Interviewer: The target is a DUF4367 domain-containing protein from Burkholderia, with this sequence: MSDFEFDISVDHAFDRSGGKAVLIKFSAPVVELNVYVSIVDVGKIIHFGRRGSDYALVGESANSSVHWKREDGDVYVLVGEDQEVWDFSIVINDDLLDQVISEIENLP

The starting binder is a nanobody, numbered sequentially along its chain: QVQLQESGGGLVQAGGSLRLSCAASGRTDSIFVVGWFRQAPGKEREFVATVIFSNDKTVYADFVKGRFTLSRDNAKNMVYLQMNSLKPEDTAVYYCGAITGNYIARRAEFWQYWGQGTQVTVSS

Computed backbone of the complex, before any changes:
């Protein structure tokens, strides 16, 4: 359907307060989304990824909150004030999200 | 690699209706979303509505308040904006836009392809 799929990477990082975090990066030719997740919150994104919920408020991108929403087989990674008031979202599927979760779990 | 052409603009009395059309050509199989923005004189290009091609879901700006409806004819690569209950403040150039990556945005700077625009003028 679209021109491209997102490449993903997960790396060790530090959040804005200097605390330990992971950086989840979604990359495509015309767009890059960088999501910093504090290490204490990693369990929340894993829980969402394992379909424990259809919504999670986890992480930050460019000083904005990141909302994860599953709807009708799609996963929306929304950047903005809330899941109804947002400026930007990528749309991925659960297969790509599973890769993200696997990379988090396999981080050395 | 995507071309867009708007049509259907014109002059209409307040309370009236118009239907705008957006014809897509080129690599139309790569389109993820098509949407409409508008630009009044002296203002920035403002989000109106978008449709996601994979599931036909629509997102509307708050000012629409049910007055505008987006639809598409997949066989003809056409997207329509039905505008009802038009007000003078709806006067603007309306632009059709497209995104070919798996993302959606309400800000014009994230959109990849644009038509040339069609003028809508609503008289009081």
């Amino acid at each position: 359907m679209s021109d491209f799929e997102f490449d993903i990477s997960v790396d060790h990082a530090f959040d804005r307060s200097g605390g330990k975090a992971v950086l989840i990066k979604f990359s495509a030719p015309v767009v890059e989304l960088n999501v910093y997740v504090s290490i204490v919150d990693v369990g929340k994104i894993i829980h969402f990824g394992r379909r424990g919920s259809d919504y999670a408020l986890v992480g930050e991108s460019a000083n904005s909150s990141v909302h994860w929403k599953r709807e009708d087989g799609d996963v929306y990674v929304l950047v903005g004030e809330d899941q109804e008031v947002w400026d930007f979202s990528i749309v991925i599927n659960d297969d790509l999200l599973d890769q993200v979760i696997s990379e988090i779990e396999n981080l050395p | 690699q995507v071309q867009l052409q708007e049509s259907g603009g014109g002059l209409v009395q307040a309370g009236g209706s118009l239907r705008l059309s957006c014809a897509a050509s080129g690599r139309t199989d790569s389109i993820f979303v098509v949407g409409w923005f508008r630009q009044a004189p002296g203002k920035e290009r403002e989000f109106v509505a978008t449709v996601i091609f994979s599931n036909d879901k629509t997102v509307y700006a708050d000012f629409v308040k049910g007055r505008f409806t987006l639809s598409r004819d997949n066989a003809k690569n056409m997207v329509y904006l039905q505008m009802n209950s038009l007000k003078p403040e709806d006067t603007a150039v309306y632009y059709c836009g497209a995104i070919t990556g798996n993302y959606i945005a309400r800000r014009a700077e994230f959109w990849q392809y644009w038509g040339q625009g069609t003028q809508v003028t609503v008289s009081s």

Where does it sit?

Designer: Its CDR3 loop pairs backbone to backbone with the target strand from D87 to V91, while CDR2 meets the target's E71, D74 and Y76. All structures and outcomes here are computed predictions, not laboratory measurements.

Interviewer: The first step mutates Y to N at position 103 and F to Y at 110, both in CDR3. What happens?

Designer: Predicted binding is greatly reduced. Y103 lay against the target's V31, F88 and I90, and F110 against F88. The mutant has no reliable pose. Lost hydrophobic packing may be responsible, but neither mutation is isolated.

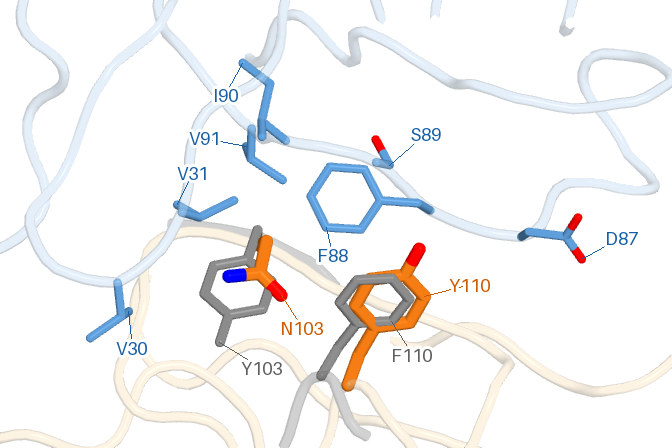
Y103N and F110Y near target V31, F88 and I90, with old side chains gray, new ones orange and target residues blue. These views use one predicted model apiece and draw its polar contacts as dashes; the text counts only contacts that most of the models share.

Interviewer: And R to S at position 107, in CDR3?

Designer: It ranks about the same, so the starting design stays. Arginine rested on the target's D87, which serine only grazes, suggesting that contact matters little.

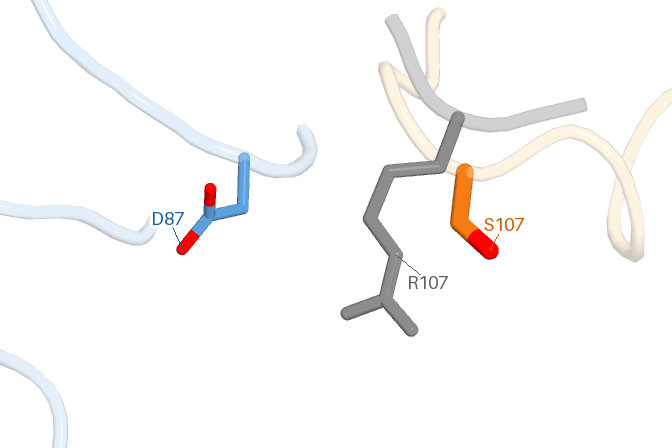
R107S beside target D87.

Interviewer: What about I to H at position 104, in CDR3?

Designer: That is a far poorer predicted binder. Isoleucine touched the target's Y76, W86 and S89. The mutant cannot be placed confidently; polar histidine probably suits this aromatic patch badly.

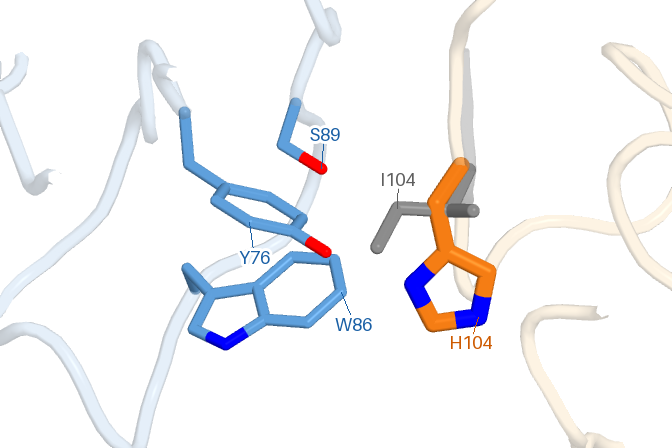
I104H with target Y76, W86 and S89.

Interviewer: F to M at position 32 in CDR1, with N to D at 102 in CDR3?

Designer: The pair ranks lower, with no dependable pose. F32 covered the target's V91, while N102 hydrogen-bonded to target S2 and the V91 backbone. Losing the ring or adding negative charge near an acidic target could each hurt.

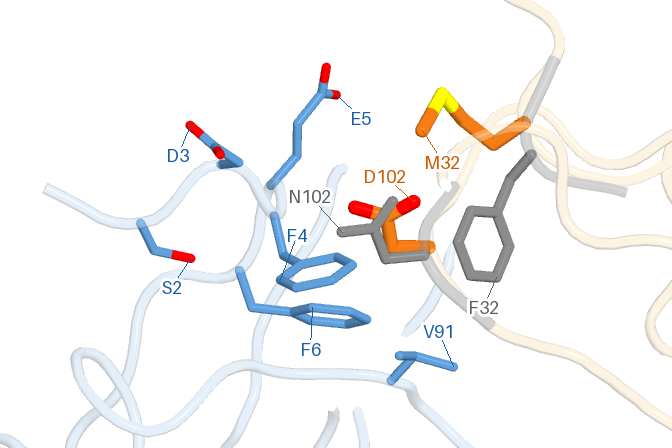
F32M and N102D near target S2, F6 and V91.

Interviewer: Y to E at position 103, alone?

Designer: Predicted binding falls sharply, and the placement is again uncertain. The hydrophobic target patch that held tyrosine presumably cannot compensate for burying a carboxylate.

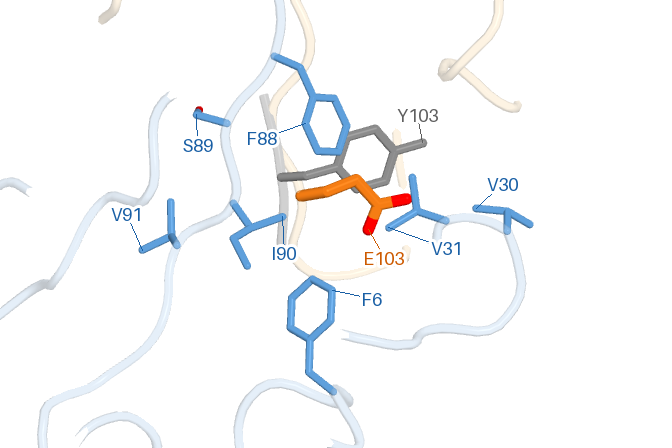
Y103E with target V31, F88 and I90.

Interviewer: In CDR2, S to R at position 54?

Designer: This is predicted to boost binding and becomes the running best. Serine scarcely reached the target's D74, whereas the longer, positive arginine forms a salt bridge with it. That apparently outweighs losing binder R27's bridge to target D3 and binder F110's contact with target F88.

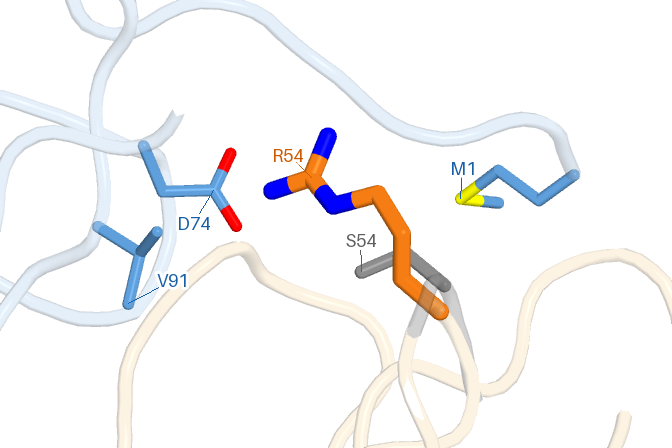
S54R beside target D74.

Interviewer: In CDR3, Y to W at position 103 and A to S at 105?

Designer: Predicted binding is improved, and both carry forward. Tryptophan keeps tyrosine's partners and adds the target's V30. Serine hydrogen-bonds to the backbone of target D87, a residue alanine only brushed, and binder F110 regains target F88. Either mutation could be helping.

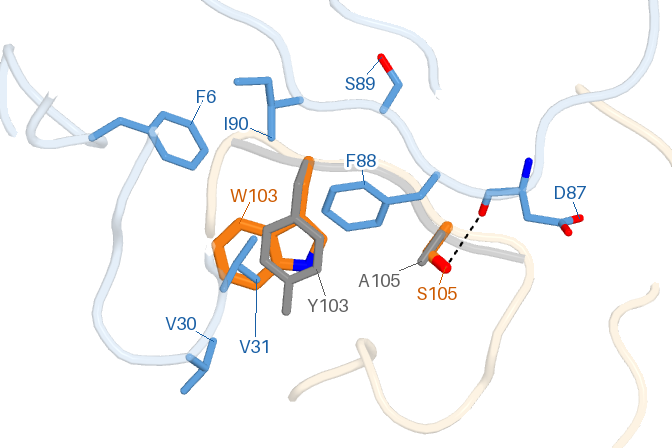
Y103W and A105S with target V30, V31, D87 and F88.

Interviewer: N to I at position 102?

Designer: It ranks far lower. Isoleucine keeps the backbone bond to the target's V91 and even adds packing against its F4 and F6, so the contacts don't explain the drop.

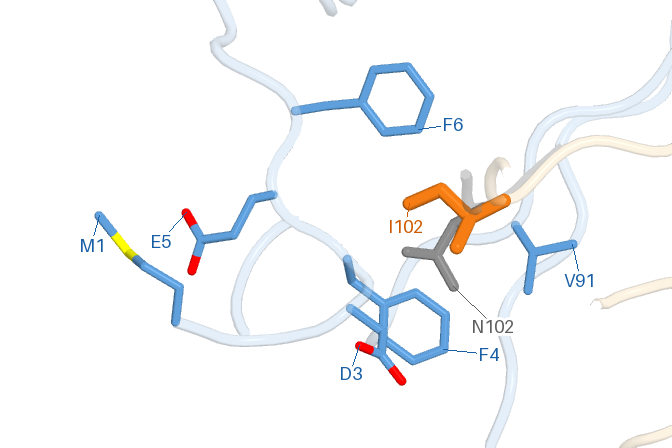
N102I near target F4, F6 and V91.

Interviewer: V to W at position 59, in CDR2?

Designer: That gives a better predicted binder, the new running best. Valine hardly met the target's W86; tryptophan lies against both W86 and Y76, plausibly because its broad ring spans the gap. Binder I52 also gains contact with target Y76, and binder R106 bonds to the target's E84 backbone.

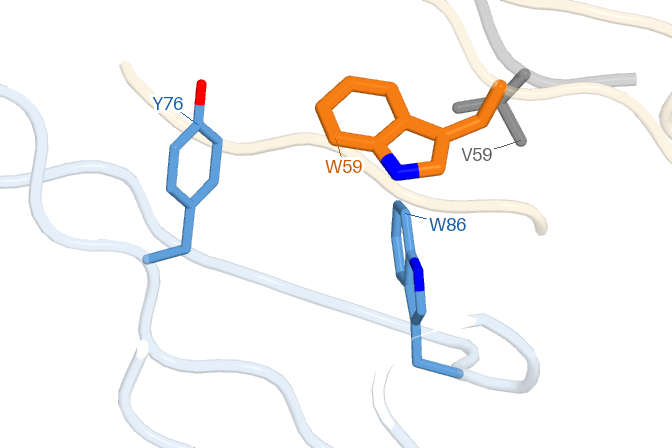
V59W with target Y76 and W86.

Interviewer: R to K at position 107?

Designer: Predicted binding is essentially unchanged, and arginine stays. Lysine keeps the charge and sits more closely against the target's D87, to no evident benefit.

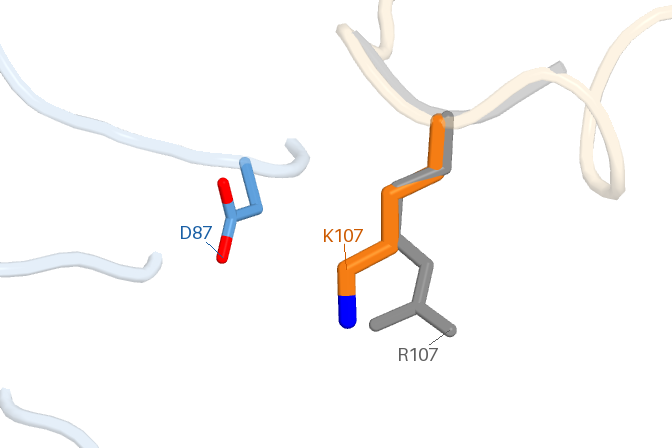
R107K beside target D87.

Interviewer: K to F at position 57, in CDR2?

Designer: It is predicted to diminish binding. Lysine formed a salt bridge with the target's E71, despite lying near its positive K69. Phenylalanine instead puts an uncharged ring against target E71 and D72, probably a poor match for two acids.

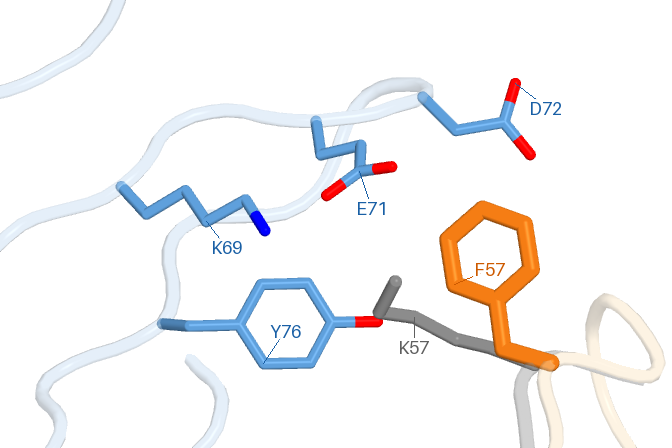
K57F among target K69, E71, D72 and Y76.

Interviewer: S to T at position 105, with F to I at 110?

Designer: Predicted binding is reduced. Both positions still touch the target's F88, and threonine keeps the bond to its D87 backbone. Binder I104 loses packing against target S89, while contacts return near the target's N-terminus, leaving no clear cause.

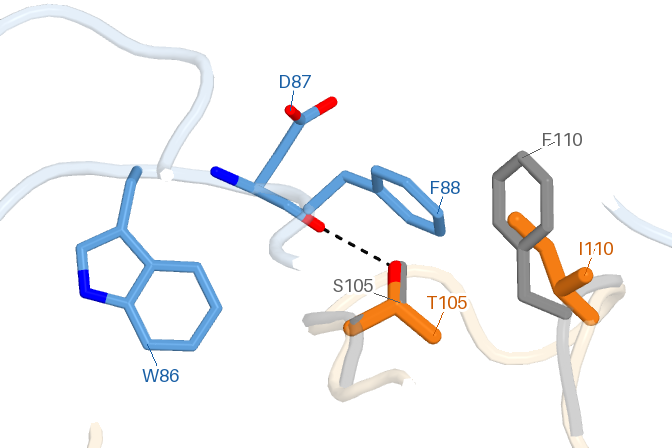
S105T and F110I near target D87 and F88.

Interviewer: The next step combines R to I at position 54, W to V at 59, I to V at 104 and, also in CDR3, Q to S at 112. How does it fare?

Designer: It ranks far below the running best. Position 54 loses its salt bridge to target D74, and 59 its hold on target Y76 and W86. Undoing those earlier gains is a likely cause, though the other mutations may contribute.

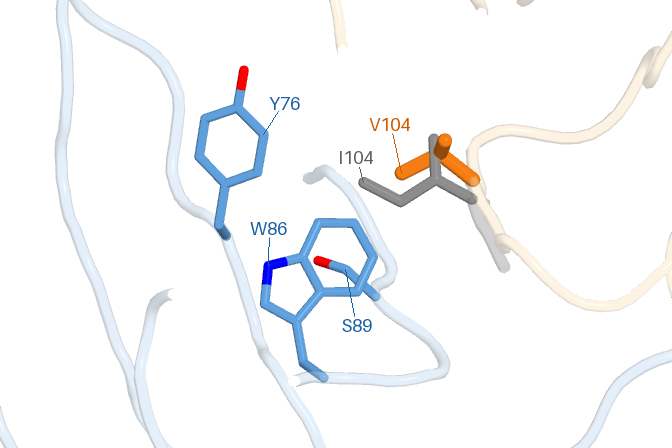
I104V with target Y76, W86 and S89.

Interviewer: I to G at position 104, with F to Y at 110?

Designer: This is a much poorer predicted binder. Glycine keeps the backbone bond to the target's S89 but has no side chain to cover its W86, and binder R106 loses its bond to target E84. Tyrosine still meets target F88. Lost packing and a looser loop are plausible, but glycine's effect isn't isolated.

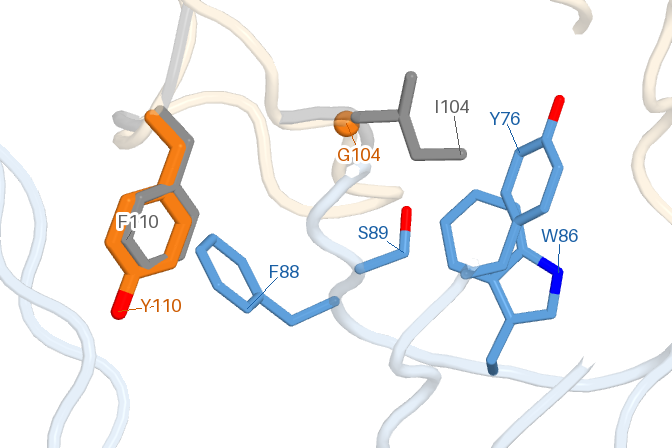
I104G and F110Y near target W86, F88 and S89.

Interviewer: I to P at position 52 in CDR2, plus N to L at 102, I to L at 104 and R to V at 106 in CDR3?

Designer: Predicted binding drops steeply. Proline gives up contact with the target's Y76, and valine loses arginine's hydrogen bonds to the target's E84 and W86 backbone. The strand pairing survives, so it seems insufficient alone.

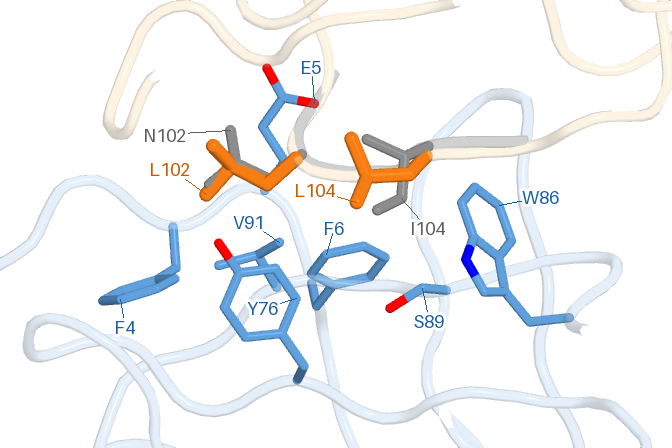
N102L and I104L with target F4, Y76, W86 and V91.

Interviewer: F to I at position 32, I to L at 52, R to W at 54 and F to Y at 110?

Designer: Together they rank far lower. Position 32 loses the target's V91, although L52 now reaches it, and W54 offers target D74 a hydrogen bond in place of a salt bridge. Y110 keeps target F88. The missing charge pair may matter, but the effects cannot be separated.

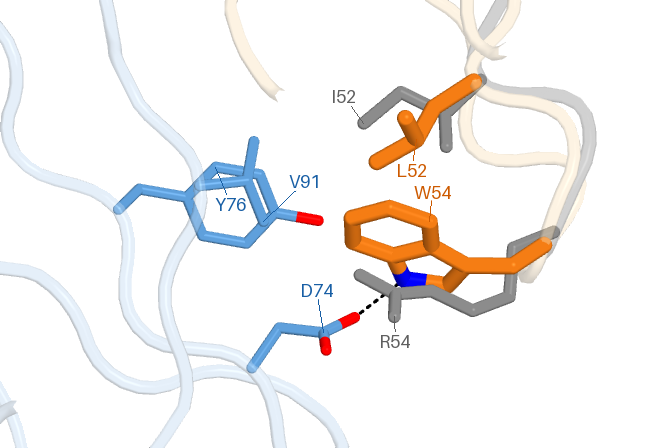
R54W and I52L near target D74, Y76 and V91.

Interviewer: K to R at position 57, then in CDR3, I to V at 104, S to A at 105 and W to Y at 111?

Designer: Predicted binding is improved, and all four join the running best. Arginine keeps the bridge to target E71, and valine retains target W86 and the S89 backbone bond. Alanine loses the bond to target D87, while neither residue at 111 makes steady contact. These contacts don't account for the gain.

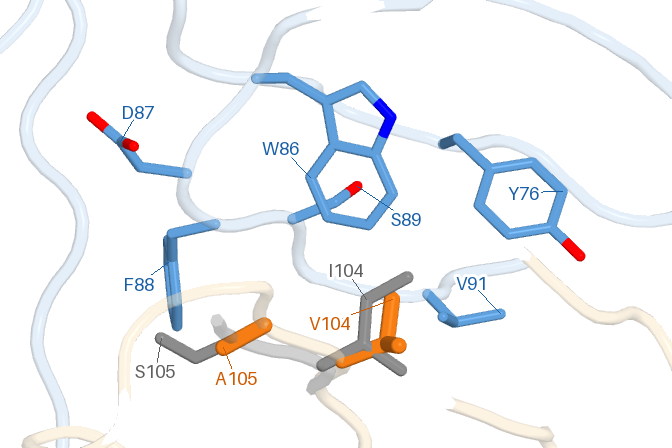
I104V and S105A with target W86, D87, F88 and S89.

Interviewer: A to I at position 105?

Designer: That is predicted to diminish binding greatly. Isoleucine still touches the target's F88, but binder R107 and F110 lose their packing against target D87 and F88. The bulkier side chain may crowd its neighbours away.

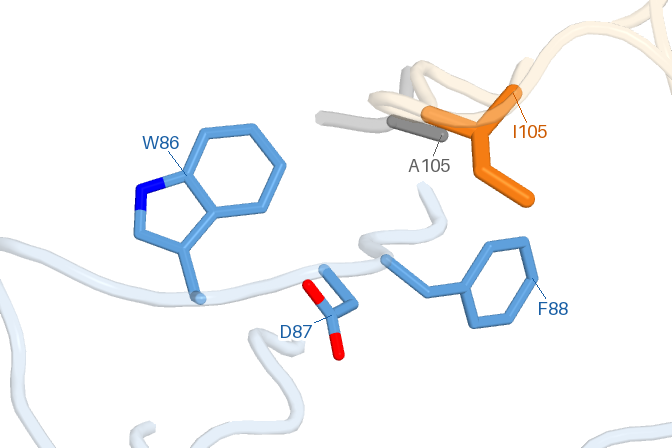
A105I beside target W86, D87 and F88.

Interviewer: Which design is best overall?

Designer: The one carrying R54, R57, W59, W103, V104 and Y111. It ranks far above the start, with a confidently predicted interface: QVQLQESGGGLVQAGGSLRLSCAASGRTDSIFVVGWFRQAPGKEREFVATVIFRNDRTWYADFVKGRFTLSRDNAKNMVYLQMNSLKPEDTAVYYCGAITGNWVARRAEFYQYWGQGTQVTVSS

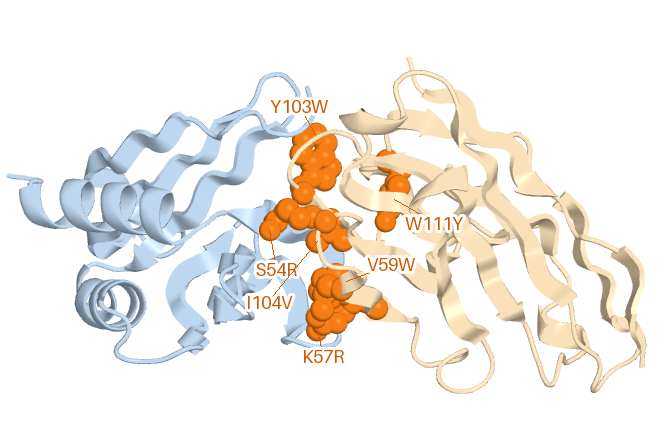
The final complex, with the target pale blue, the binder pale orange and side chains that differ from the start as orange spheres.

Interviewer: So what does this target want from a binder?

Designer: The predictions favor a CDR3 whose positions 102, 104 and 106 pair with the backbone of target V91, S89 and D87. Along that stretch they prefer asparagine at 102, a large aromatic at 103 for the hydrophobic patch, valine or isoleucine at 104 against target W86, and something small at 105. The best design also keeps R106, F32 and F110, though these were never changed alone, while 107 tolerates serine or lysine.

In CDR2, they favor positive side chains at 54 and 57 for target D74 and E71, and tryptophan at 59 over target Y76 and W86. They disfavor removing those charges, or placing isoleucine at 102 or 105, glutamate at 103 or histidine at 104.